Student: My target is SpoVG, a bacterial septation protein, and my starting binder is a nanobody.
Target: MHITEVRITLRNDQKLRAFASITLDDCFVVRGLKVIEGSDRKMFVAMPSKKKTDGTYQDIAHPINNECRTILEDAVLTAYRKEKARQHSVVGSG
Starting binder: QVQLVESGGGLVQAGGSLRLSCAASGSILYIYQMGWYRQAPGKQRELVAVIQSDGTTKYADSVEGRSTISSDNAKNTVYLQLSSLKPEDTAVYYCNANVYPEDERFRLHQYWGQGTQVTVSS

Modelled complex:
Amino acid sequence: MHITEVRITLRNDQKLRAFASITLDDCFVVRGLKVIEGSDRKMFVAMPSKKKTDGTYQDIAHPINNECRTILEDAVLTAYRKEKARQHSVVGSG
Amino acid sequence: QVQLVESGGGLVQAGGSLRLSCAASGSILYIYQMGWYRQAPGKQRELVAVIQSDGTTKYADSVEGRSTISSDNAKNTVYLQLSSLKPEDTAVYYCNANVYPEDERFRLHQYWGQGTQVTVSS
């Protein structure tokens, strides 16, 4: 499995920093990933989920092991940082 | 590996108050949402109150104005304060959490407590 594209939509929100989509092997798209700032300013990637009628959440799509999770998370966070830098147009030092 | 531990249930007279507590323990990466549900005999389980990691809350209409959910993020604990209790509030109250645990951080997990009985007598 190869992540061939990551698209980031930045959010102006304290905790929810972005939405993301990933393209796998140039042929399959997973939408609805979220980039979330957690405790101690650690960044976290949540998988797409739906809110059930009882108010609990269930994943629509997710990795099935931690190795795949790490690959996905690293790709999304790398793209997030790149998009954040590009749109904010840092002049000189950041 | 995440466990939810509930406390604070019991017998109370109508008009009284109770404070329920639920502590999440174990290897927790991120708590997405915590909250309280209840099930009375012969009824389906219903939402009482939830609090999301950003502090956003939602309450069932049946407890509106007489319940408060709050969190202590340092302790991974949520509290439900119920006041002006009615016999209709008699139910088993369950803690629920949607969590990313450290050892299976690849997906969102749902955890339930074993429940605590709240009985409101007239």
What is the target, and where does the nanobody sit on it?

Tutor: SpoVG is a small bacterial protein, named for its link to spore formation. The modelled site is mostly strand surface: Ile36, Phe44 and Ala46 form a greasy patch, and Gly55 to Asp59 form an edge around Tyr57. Beside them lie a loop with His62 and Pro63 and a helix with Arg69 and Glu73. The binder's CDR1 covers Phe44 and Tyr57, while its long CDR3 runs from the patch to the helix. Residues are numbered sequentially along each chain, not by an antibody scheme. All the structures and binding effects here are computed, not measured, and may be mistaken.

Student: Start with CDR1. How does p.Gln33Leu affect the predicted favourability of binding?

Tutor: It is predicted to be essentially unaffected, so the baseline stays as it is. In the baseline, the Gln33 side chain hydrogen-bonds to the target's Gly55 backbone and packs against Tyr57. Leu33 cannot make that bond but keeps the packing, which may be enough to hold binding level.

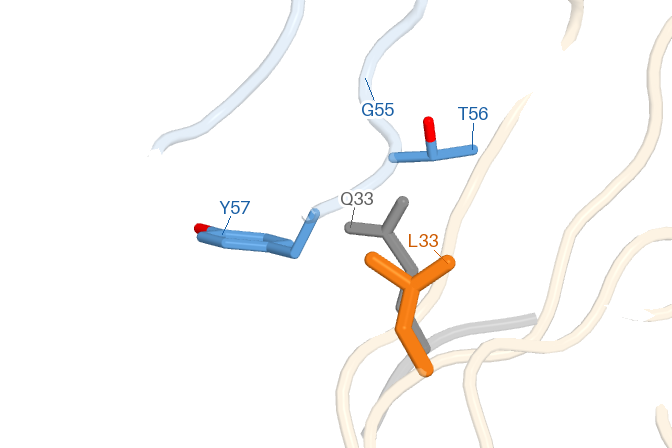
Close-up of p.Gln33Leu, with the old side chain in gray, the new one in orange and target residues Gly55, Thr56 and Tyr57 in blue. Dashes in these pictures mark polar contacts in a single prediction; some don't hold up in repeat predictions, and the text doesn't count them.

Student: Is p.Tyr32Ser/p.Tyr100Trp, one mutation in CDR1 and one in CDR3, expected to increase affinity for the target?

Tutor: No; a large decrease is predicted, and the baseline stands. Tyr32 hydrogen-bonds to the target's Lys34 and packs on Tyr57. Tyr100 lies on Phe44 and Ala46 and bonds to the Met47 backbone. The model finds no dependable placement for the variant, so its new contacts are unknown. Small, polar Ser32 probably gives up the packing on Tyr57, but the two mutations can't be judged separately.

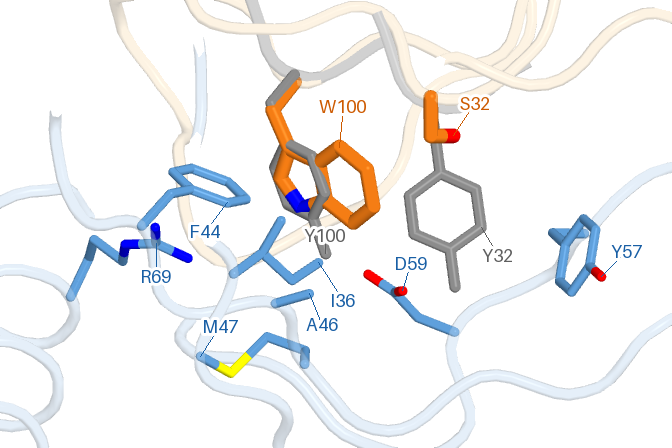
Close-up of p.Tyr32Ser/p.Tyr100Trp, laid onto the earlier design's pose, with target residues Phe44, Ala46, Met47 and Tyr57 among those drawn.

Student: Which better describes the p.Leu108Pro variant in CDR3: a stronger binder than the baseline, or a weaker one?

Tutor: A much weaker one, by prediction, so Leu108 stays. It packs on the target's Tyr57, and its backbone hydrogen-bonds to Asp59. With Pro108 the model no longer settles on a binding position. This mutation stands alone, so the loss belongs to it; proline's rigid ring probably doesn't suit the loop here.

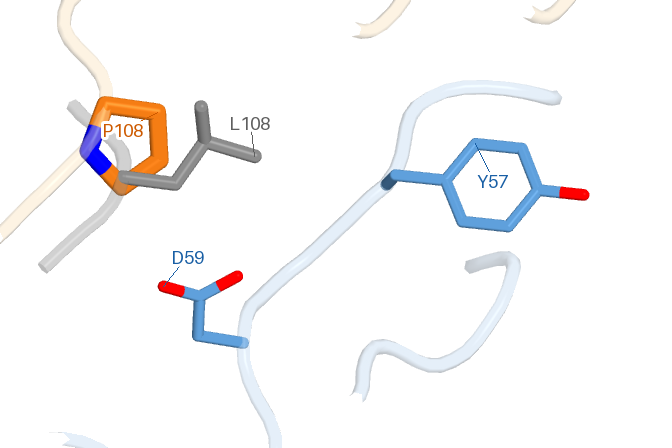
Close-up of p.Leu108Pro, with target residues Tyr57 and Asp59.

Student: Does predicted binding rise after p.Tyr100Val/p.Leu108His?

Tutor: No, it is predicted to fall steeply, and neither mutation is kept. Val100 has no ring to lay on Phe44 and no hydroxyl to bond with the Met47 backbone, while His108 puts a more polar group beside Tyr57. Either could plausibly hurt, but the pose is uncertain and the pair can't be untangled.

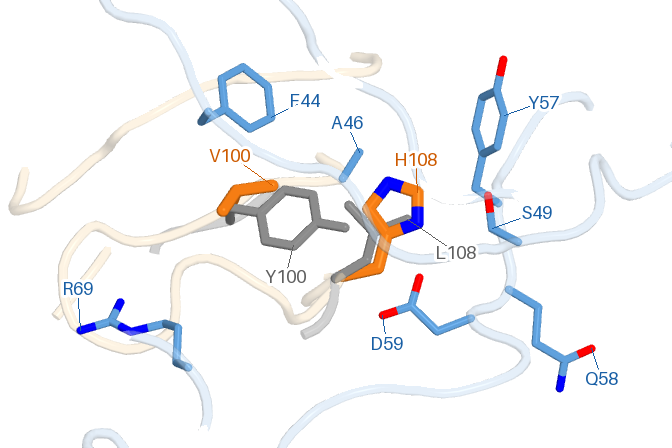
Close-up of p.Tyr100Val/p.Leu108His, with target residues Phe44, Ala46, Tyr57 and Asp59 among those drawn.

Student: Is p.Phe106Val, further along CDR3, likely to be harmful to binding?

Tutor: Yes, very harmful, according to the prediction, so the baseline keeps Phe106. That ring packs across target residues Pro63, Ile64, Asn65, Asn66 and Arg69. Val106 is much smaller and probably can't cover the same surface. The model gives it no reliable pose to check.

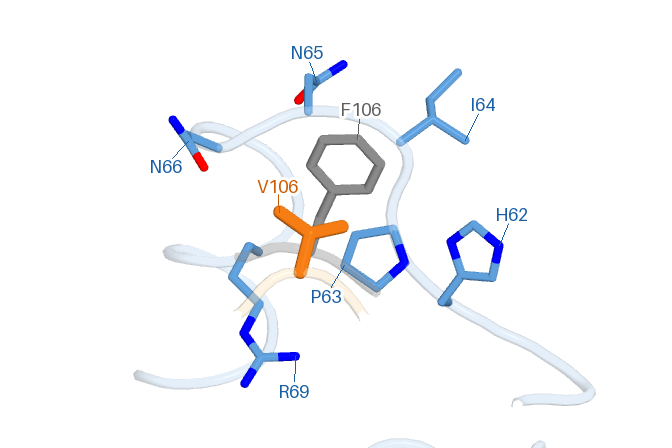
Close-up of p.Phe106Val, with target residues His62, Pro63, Ile64, Asn65, Asn66 and Arg69.

Student: Should p.Asp103Ser/p.Phe106Leu be considered a gain-of-binding variant?

Tutor: No, it is predicted to lose binding, plainly though not drastically, and the baseline is unchanged. Asp103 touches the target through its backbone, which hydrogen-bonds to Asn66, so its side chain isn't the direct contact. Leu106 is greasy but smaller than Phe106, which may cost packing. With both changed and no trustworthy pose, that remains a guess.

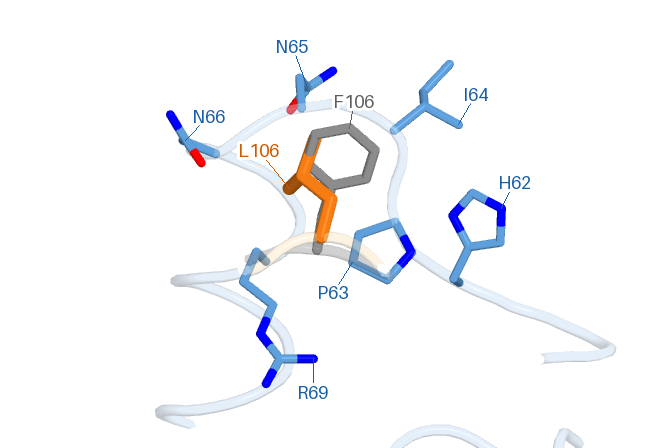
Close-up of p.Phe106Leu from the double variant, with target residues His62, Pro63, Ile64, Asn65, Asn66 and Arg69.

Student: How is the predicted favourability of binding affected by p.Tyr32Trp/p.Leu108Ala?

Tutor: It goes down sharply in the prediction, so both original residues remain. They share a neighbour, since Tyr32 and Leu108 both pack on the target's Tyr57. Trp32 is bulkier and Ala108 much smaller, so the fit around Tyr57 is probably upset. The model can't place the variant with confidence, and the blame can't be divided.

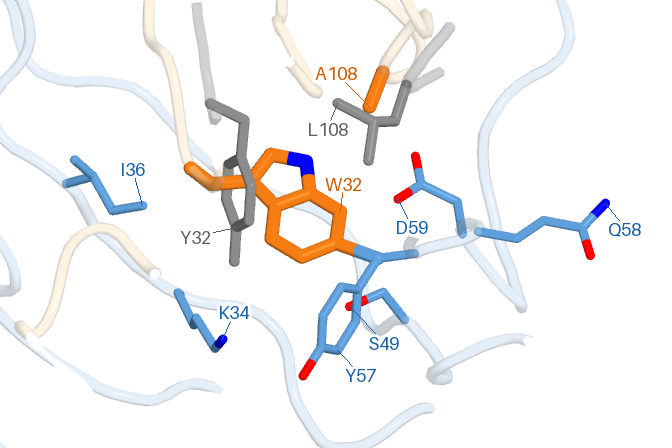
Close-up of p.Tyr32Trp/p.Leu108Ala, with target residues Lys34, Tyr57 and Asp59 among those drawn.

Student: Is p.Tyr100Ile/p.Gln110Glu, both in CDR3, expected to increase affinity?

Tutor: No; a large decrease is predicted, and the baseline holds. Ile100 is greasy but can't replace Tyr100's side-chain hydrogen bond to the Met47 backbone. Gln110 bonds to and packs on the target's Thr56, and Glu110 brings a negative charge there. The lost tyrosine bond is a reasonable suspect, but no clear pose confirms it.

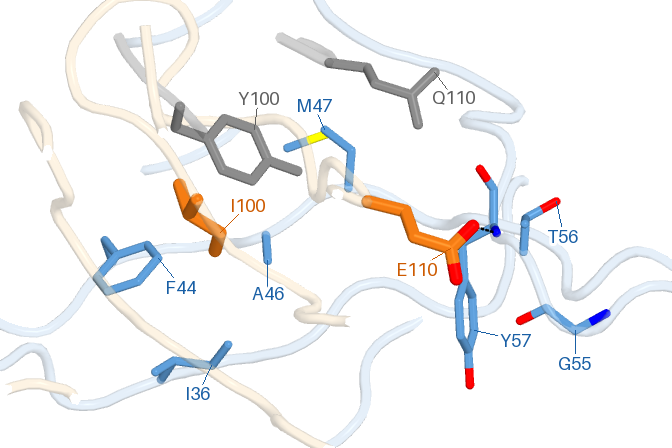
Close-up of p.Tyr100Ile/p.Gln110Glu, with target residues Phe44, Ala46, Met47 and Thr56 among those drawn.

Student: Now position 100 alone. Is the p.Tyr100His variant a stronger binder than the baseline, or a weaker one?

Tutor: A weaker one, by a plain margin in the prediction, so Tyr100 stays. His100 is aromatic, but smaller and more polar than tyrosine, so it probably suits greasy Phe44 and Ala46 less well. The pose is again unsettled. Since nothing else changes, this drop does belong to position 100.

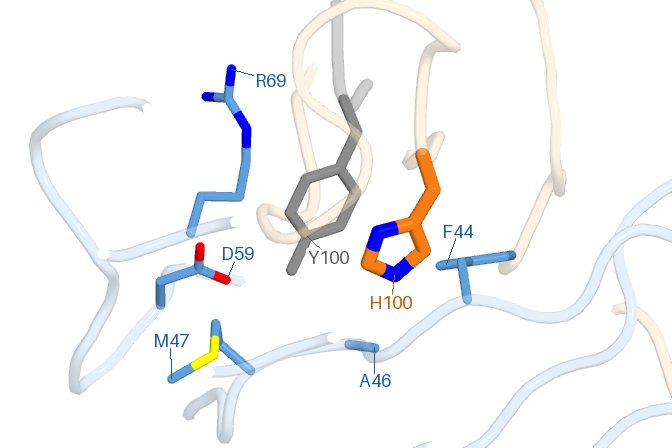
Close-up of p.Tyr100His, with target residues Phe44, Ala46, Met47, Asp59 and Arg69.

Student: Does predicted binding rise after p.Tyr32Leu/p.Glu104Asp?

Tutor: Yes, it is predicted to rise clearly, and Leu32 and Asp104 both join the baseline. Leu32 still packs on the target's Tyr57 but gives up the hydrogen bond to Lys34. Glu104 only grazed Asn66, and Asp104 has no steady contact. The whole pose shifts: the Ile28 and Leu29 backbones now bond with Ser39, while Arg105 loses its bond to Thr70 and Phe106 leaves Ile64 and Asn65. The new CDR1 contacts may explain the gain, but neither mutation can claim it alone.

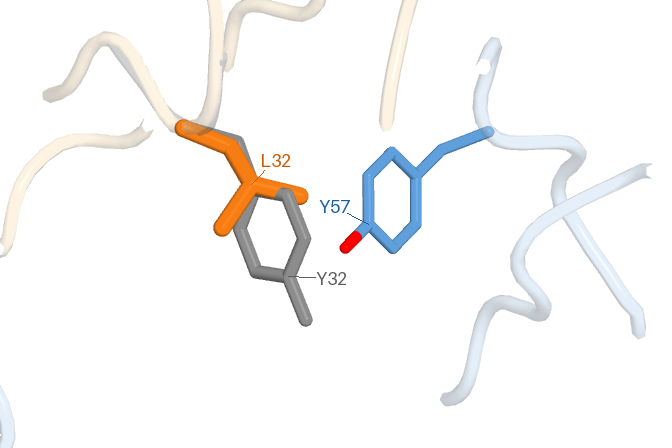
Close-up of p.Tyr32Leu beside target residue Tyr57, with the old binder laid onto the new pose.

Student: On this new baseline, is p.Ile28Trp/p.Leu108Phe likely to be harmful?

Tutor: Yes, very harmful by prediction, so neither is carried forward. Ile28 holds the target's Ser39 through its backbone, and Leu108 now packs on Ser49 and Tyr57. Both replacements are larger and aromatic, and may simply be too bulky. No convincing pose emerges, so which one does the damage is unknown.

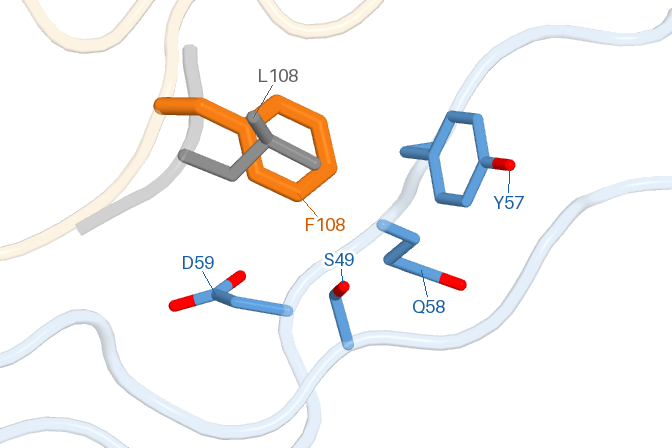
Close-up of p.Leu108Phe from the double variant, with target residues Ser49, Tyr57, Gln58 and Asp59.

Student: Should p.Leu32Met/p.Phe106His be considered a gain-of-binding variant?

Tutor: No, a heavy loss is predicted, and the baseline keeps Leu32 and Phe106. In the shifted pose, Phe106 packs on the target's Val45, Met47, Pro63 and Arg69, and pairs with Met47 backbone to backbone. His106 is more polar, and Met32 more flexible than leucine. Without a dependable pose, the contacts don't show which matters.

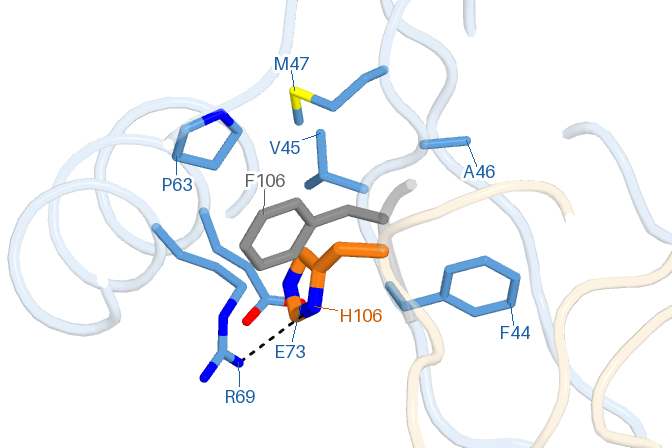
Close-up of p.Phe106His from the variant with Met32, with target residues Val45, Met47, Pro63, Arg69 and Glu73 among those drawn.

Student: How is predicted favourability affected when His106 comes with a different partner, p.Leu29Met/p.Phe106His?

Tutor: It is predicted to be about the same, so the baseline doesn't change. Met29 keeps Leu29's contacts and adds Lys42. His106 loses the packing on Met47 and Pro63 but hydrogen-bonds to Arg69, Glu73 and the Val45 backbone, while Gln110 loses its bond to Thr56. The polar gains may offset the losses. So His106 isn't ruinous in every setting, which casts some suspicion on Met32 in the previous design.

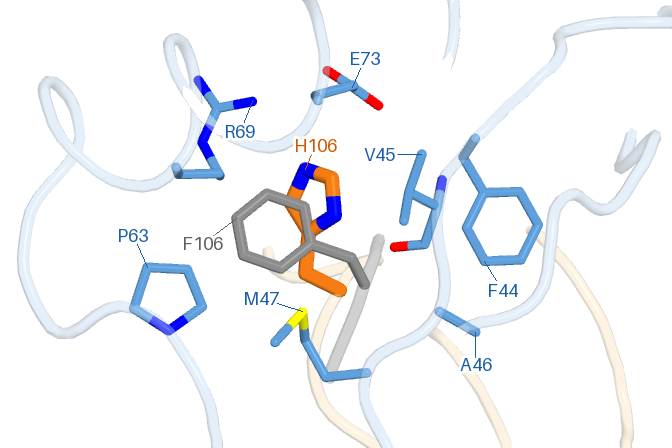
Close-up of p.Phe106His from the variant with Met29, with target residues Val45, Met47, Pro63, Arg69 and Glu73 among those drawn.

Student: Is p.Leu32Tyr/p.Asp103Gly, which puts tyrosine back at 32, expected to increase affinity?

Tutor: No; a large decrease is predicted, and Leu32 and Asp103 stay. Yet Tyr32 still packs on the target's Tyr57, and position 103 has no steady contact before or after. The only listed loss is Leu29's packing on Gly38. That seems too little to explain so large a drop, so the cause stays open.

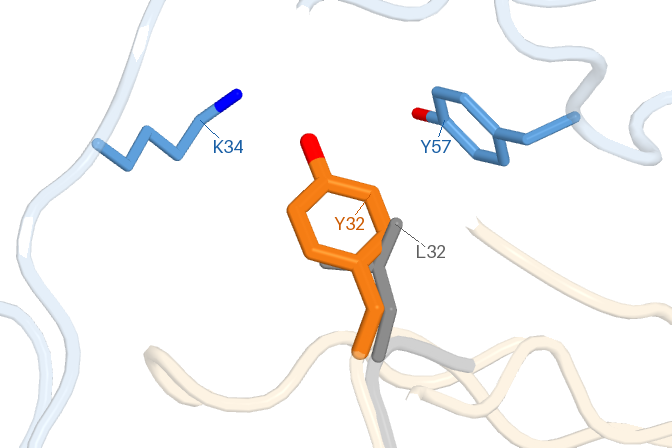
Close-up of p.Leu32Tyr, with target residues Lys34 and Tyr57.

Student: Is p.Gln52Ile/p.Leu108Trp, which reaches into CDR2, a stronger binder than the baseline, or a weaker one?

Tutor: A far weaker one, the prediction says, so the baseline stands. Gln52 hydrogen-bonds to the target's Tyr57, which Ile52's side chain cannot do. Trp108 is much larger than the leucine packed on Ser49 and Tyr57. Both could hurt, but the modelled position is unreliable and the effects are merged.

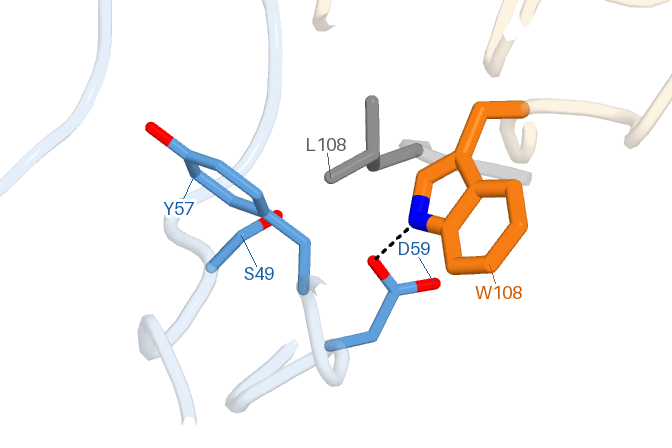
Close-up of p.Leu108Trp from the double variant, with target residues Ser49, Tyr57 and Asp59.

Student: Does predicted binding rise after p.Glu102Ser/p.Phe106Met?

Tutor: Yes, it is predicted to rise by a large margin, and Ser102 and Met106 enter the baseline. Met106 keeps all of Phe106's contacts and adds packing on the target's Glu73. Nearby, Asp104 gains a salt bridge with Arg69, though Gln110 loses its bond to Thr56. Long, flexible methionine may follow this surface better. Position 102 has no steady contact either way, so the role of Ser102 is unclear.

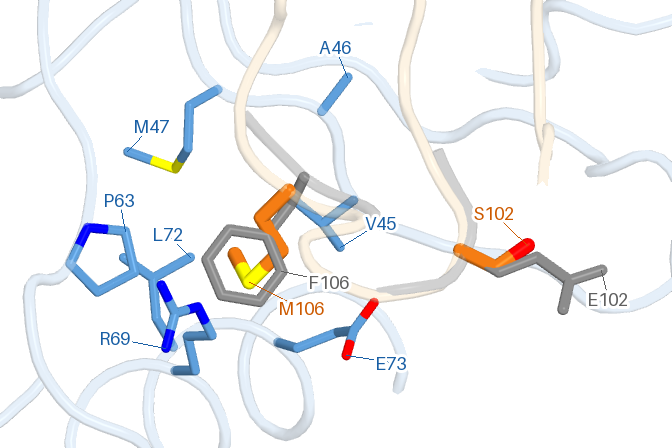
Close-up of p.Glu102Ser/p.Phe106Met, with target residues Val45, Met47, Pro63, Arg69 and Glu73 among those drawn.

Student: Is p.Arg107Lys, right beside it, likely to be harmful?

Tutor: No, it is likely beneficial: a clear gain is predicted, and Lys107 joins the baseline. Both residues are positively charged, and both pack on the target's Asp59 and His62. The listed contacts are the same, so they don't explain the improvement.

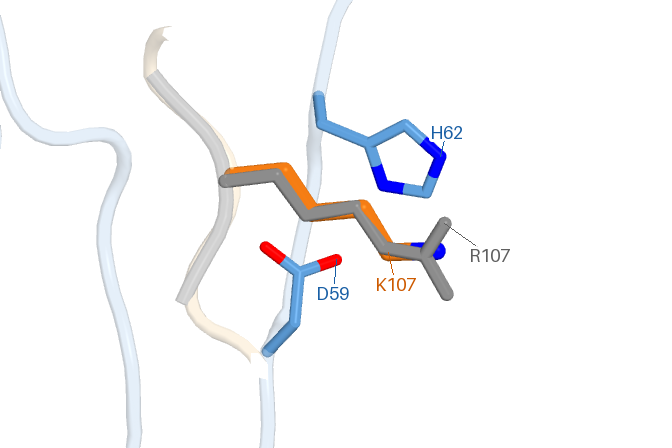
Close-up of p.Arg107Lys, with target residues Asp59 and His62.

Student: So which design is best overall?

Tutor: This last one, predicted to bind far better than the start. It carries Leu32, Ser102, Asp104, Met106 and Lys107.
Final binder: QVQLVESGGGLVQAGGSLRLSCAASGSILYILQMGWYRQAPGKQRELVAVIQSDGTTKYADSVEGRSTISSDNAKNTVYLQLSSLKPEDTAVYYCNANVYPSDDRMKLHQYWGQGTQVTVSS

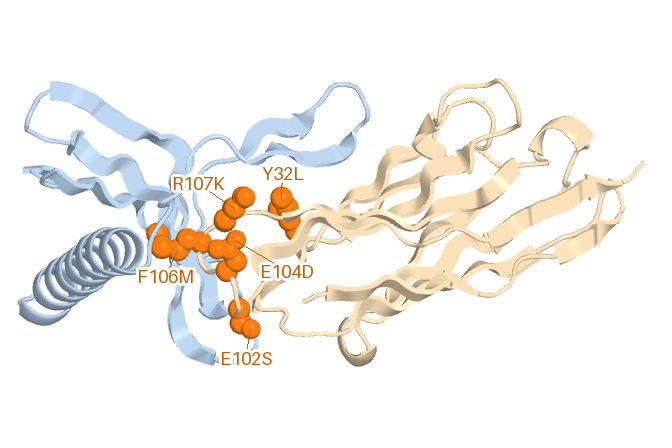
The whole final complex, with the target in pale blue, the binder in pale orange and the side chains that differ from the start as orange spheres.

Student: What does this target want from a binder?

Tutor: The predictions favor a tyrosine at 100, resting on Phe44 and Ala46 and bonding to the Met47 backbone. Histidine alone weakens it, and designs with Trp, Val or Ile there also fall, though each carries a second mutation.

Around the target's Tyr57, they favor medium-sized, greasy leucines at 32 and 108. At 108, proline is harmful by itself; His, Ala, Phe and Trp appear only in failing pairs. At 32, leucine arrives with Asp104, so its own share is uncertain. Gln52 and Asn98 add hydrogen bonds to Tyr57, while Gln33 looks replaceable by leucine, at least in the starting design.

Near Pro63, Arg69 and Glu73, a long, flexible methionine at 106 looks best, though it was tried only with Ser102. Valine is too small, and histidine's result depends on its partner. Charge matters here too: Asp104 faces Arg69, and Arg105 faces Glu73. Lysine is favored at 107, for reasons the contacts don't reveal.

What to avoid, then, is stiffening the loop at 108, shrinking the side chain at 106 to valine, or trading away Tyr100.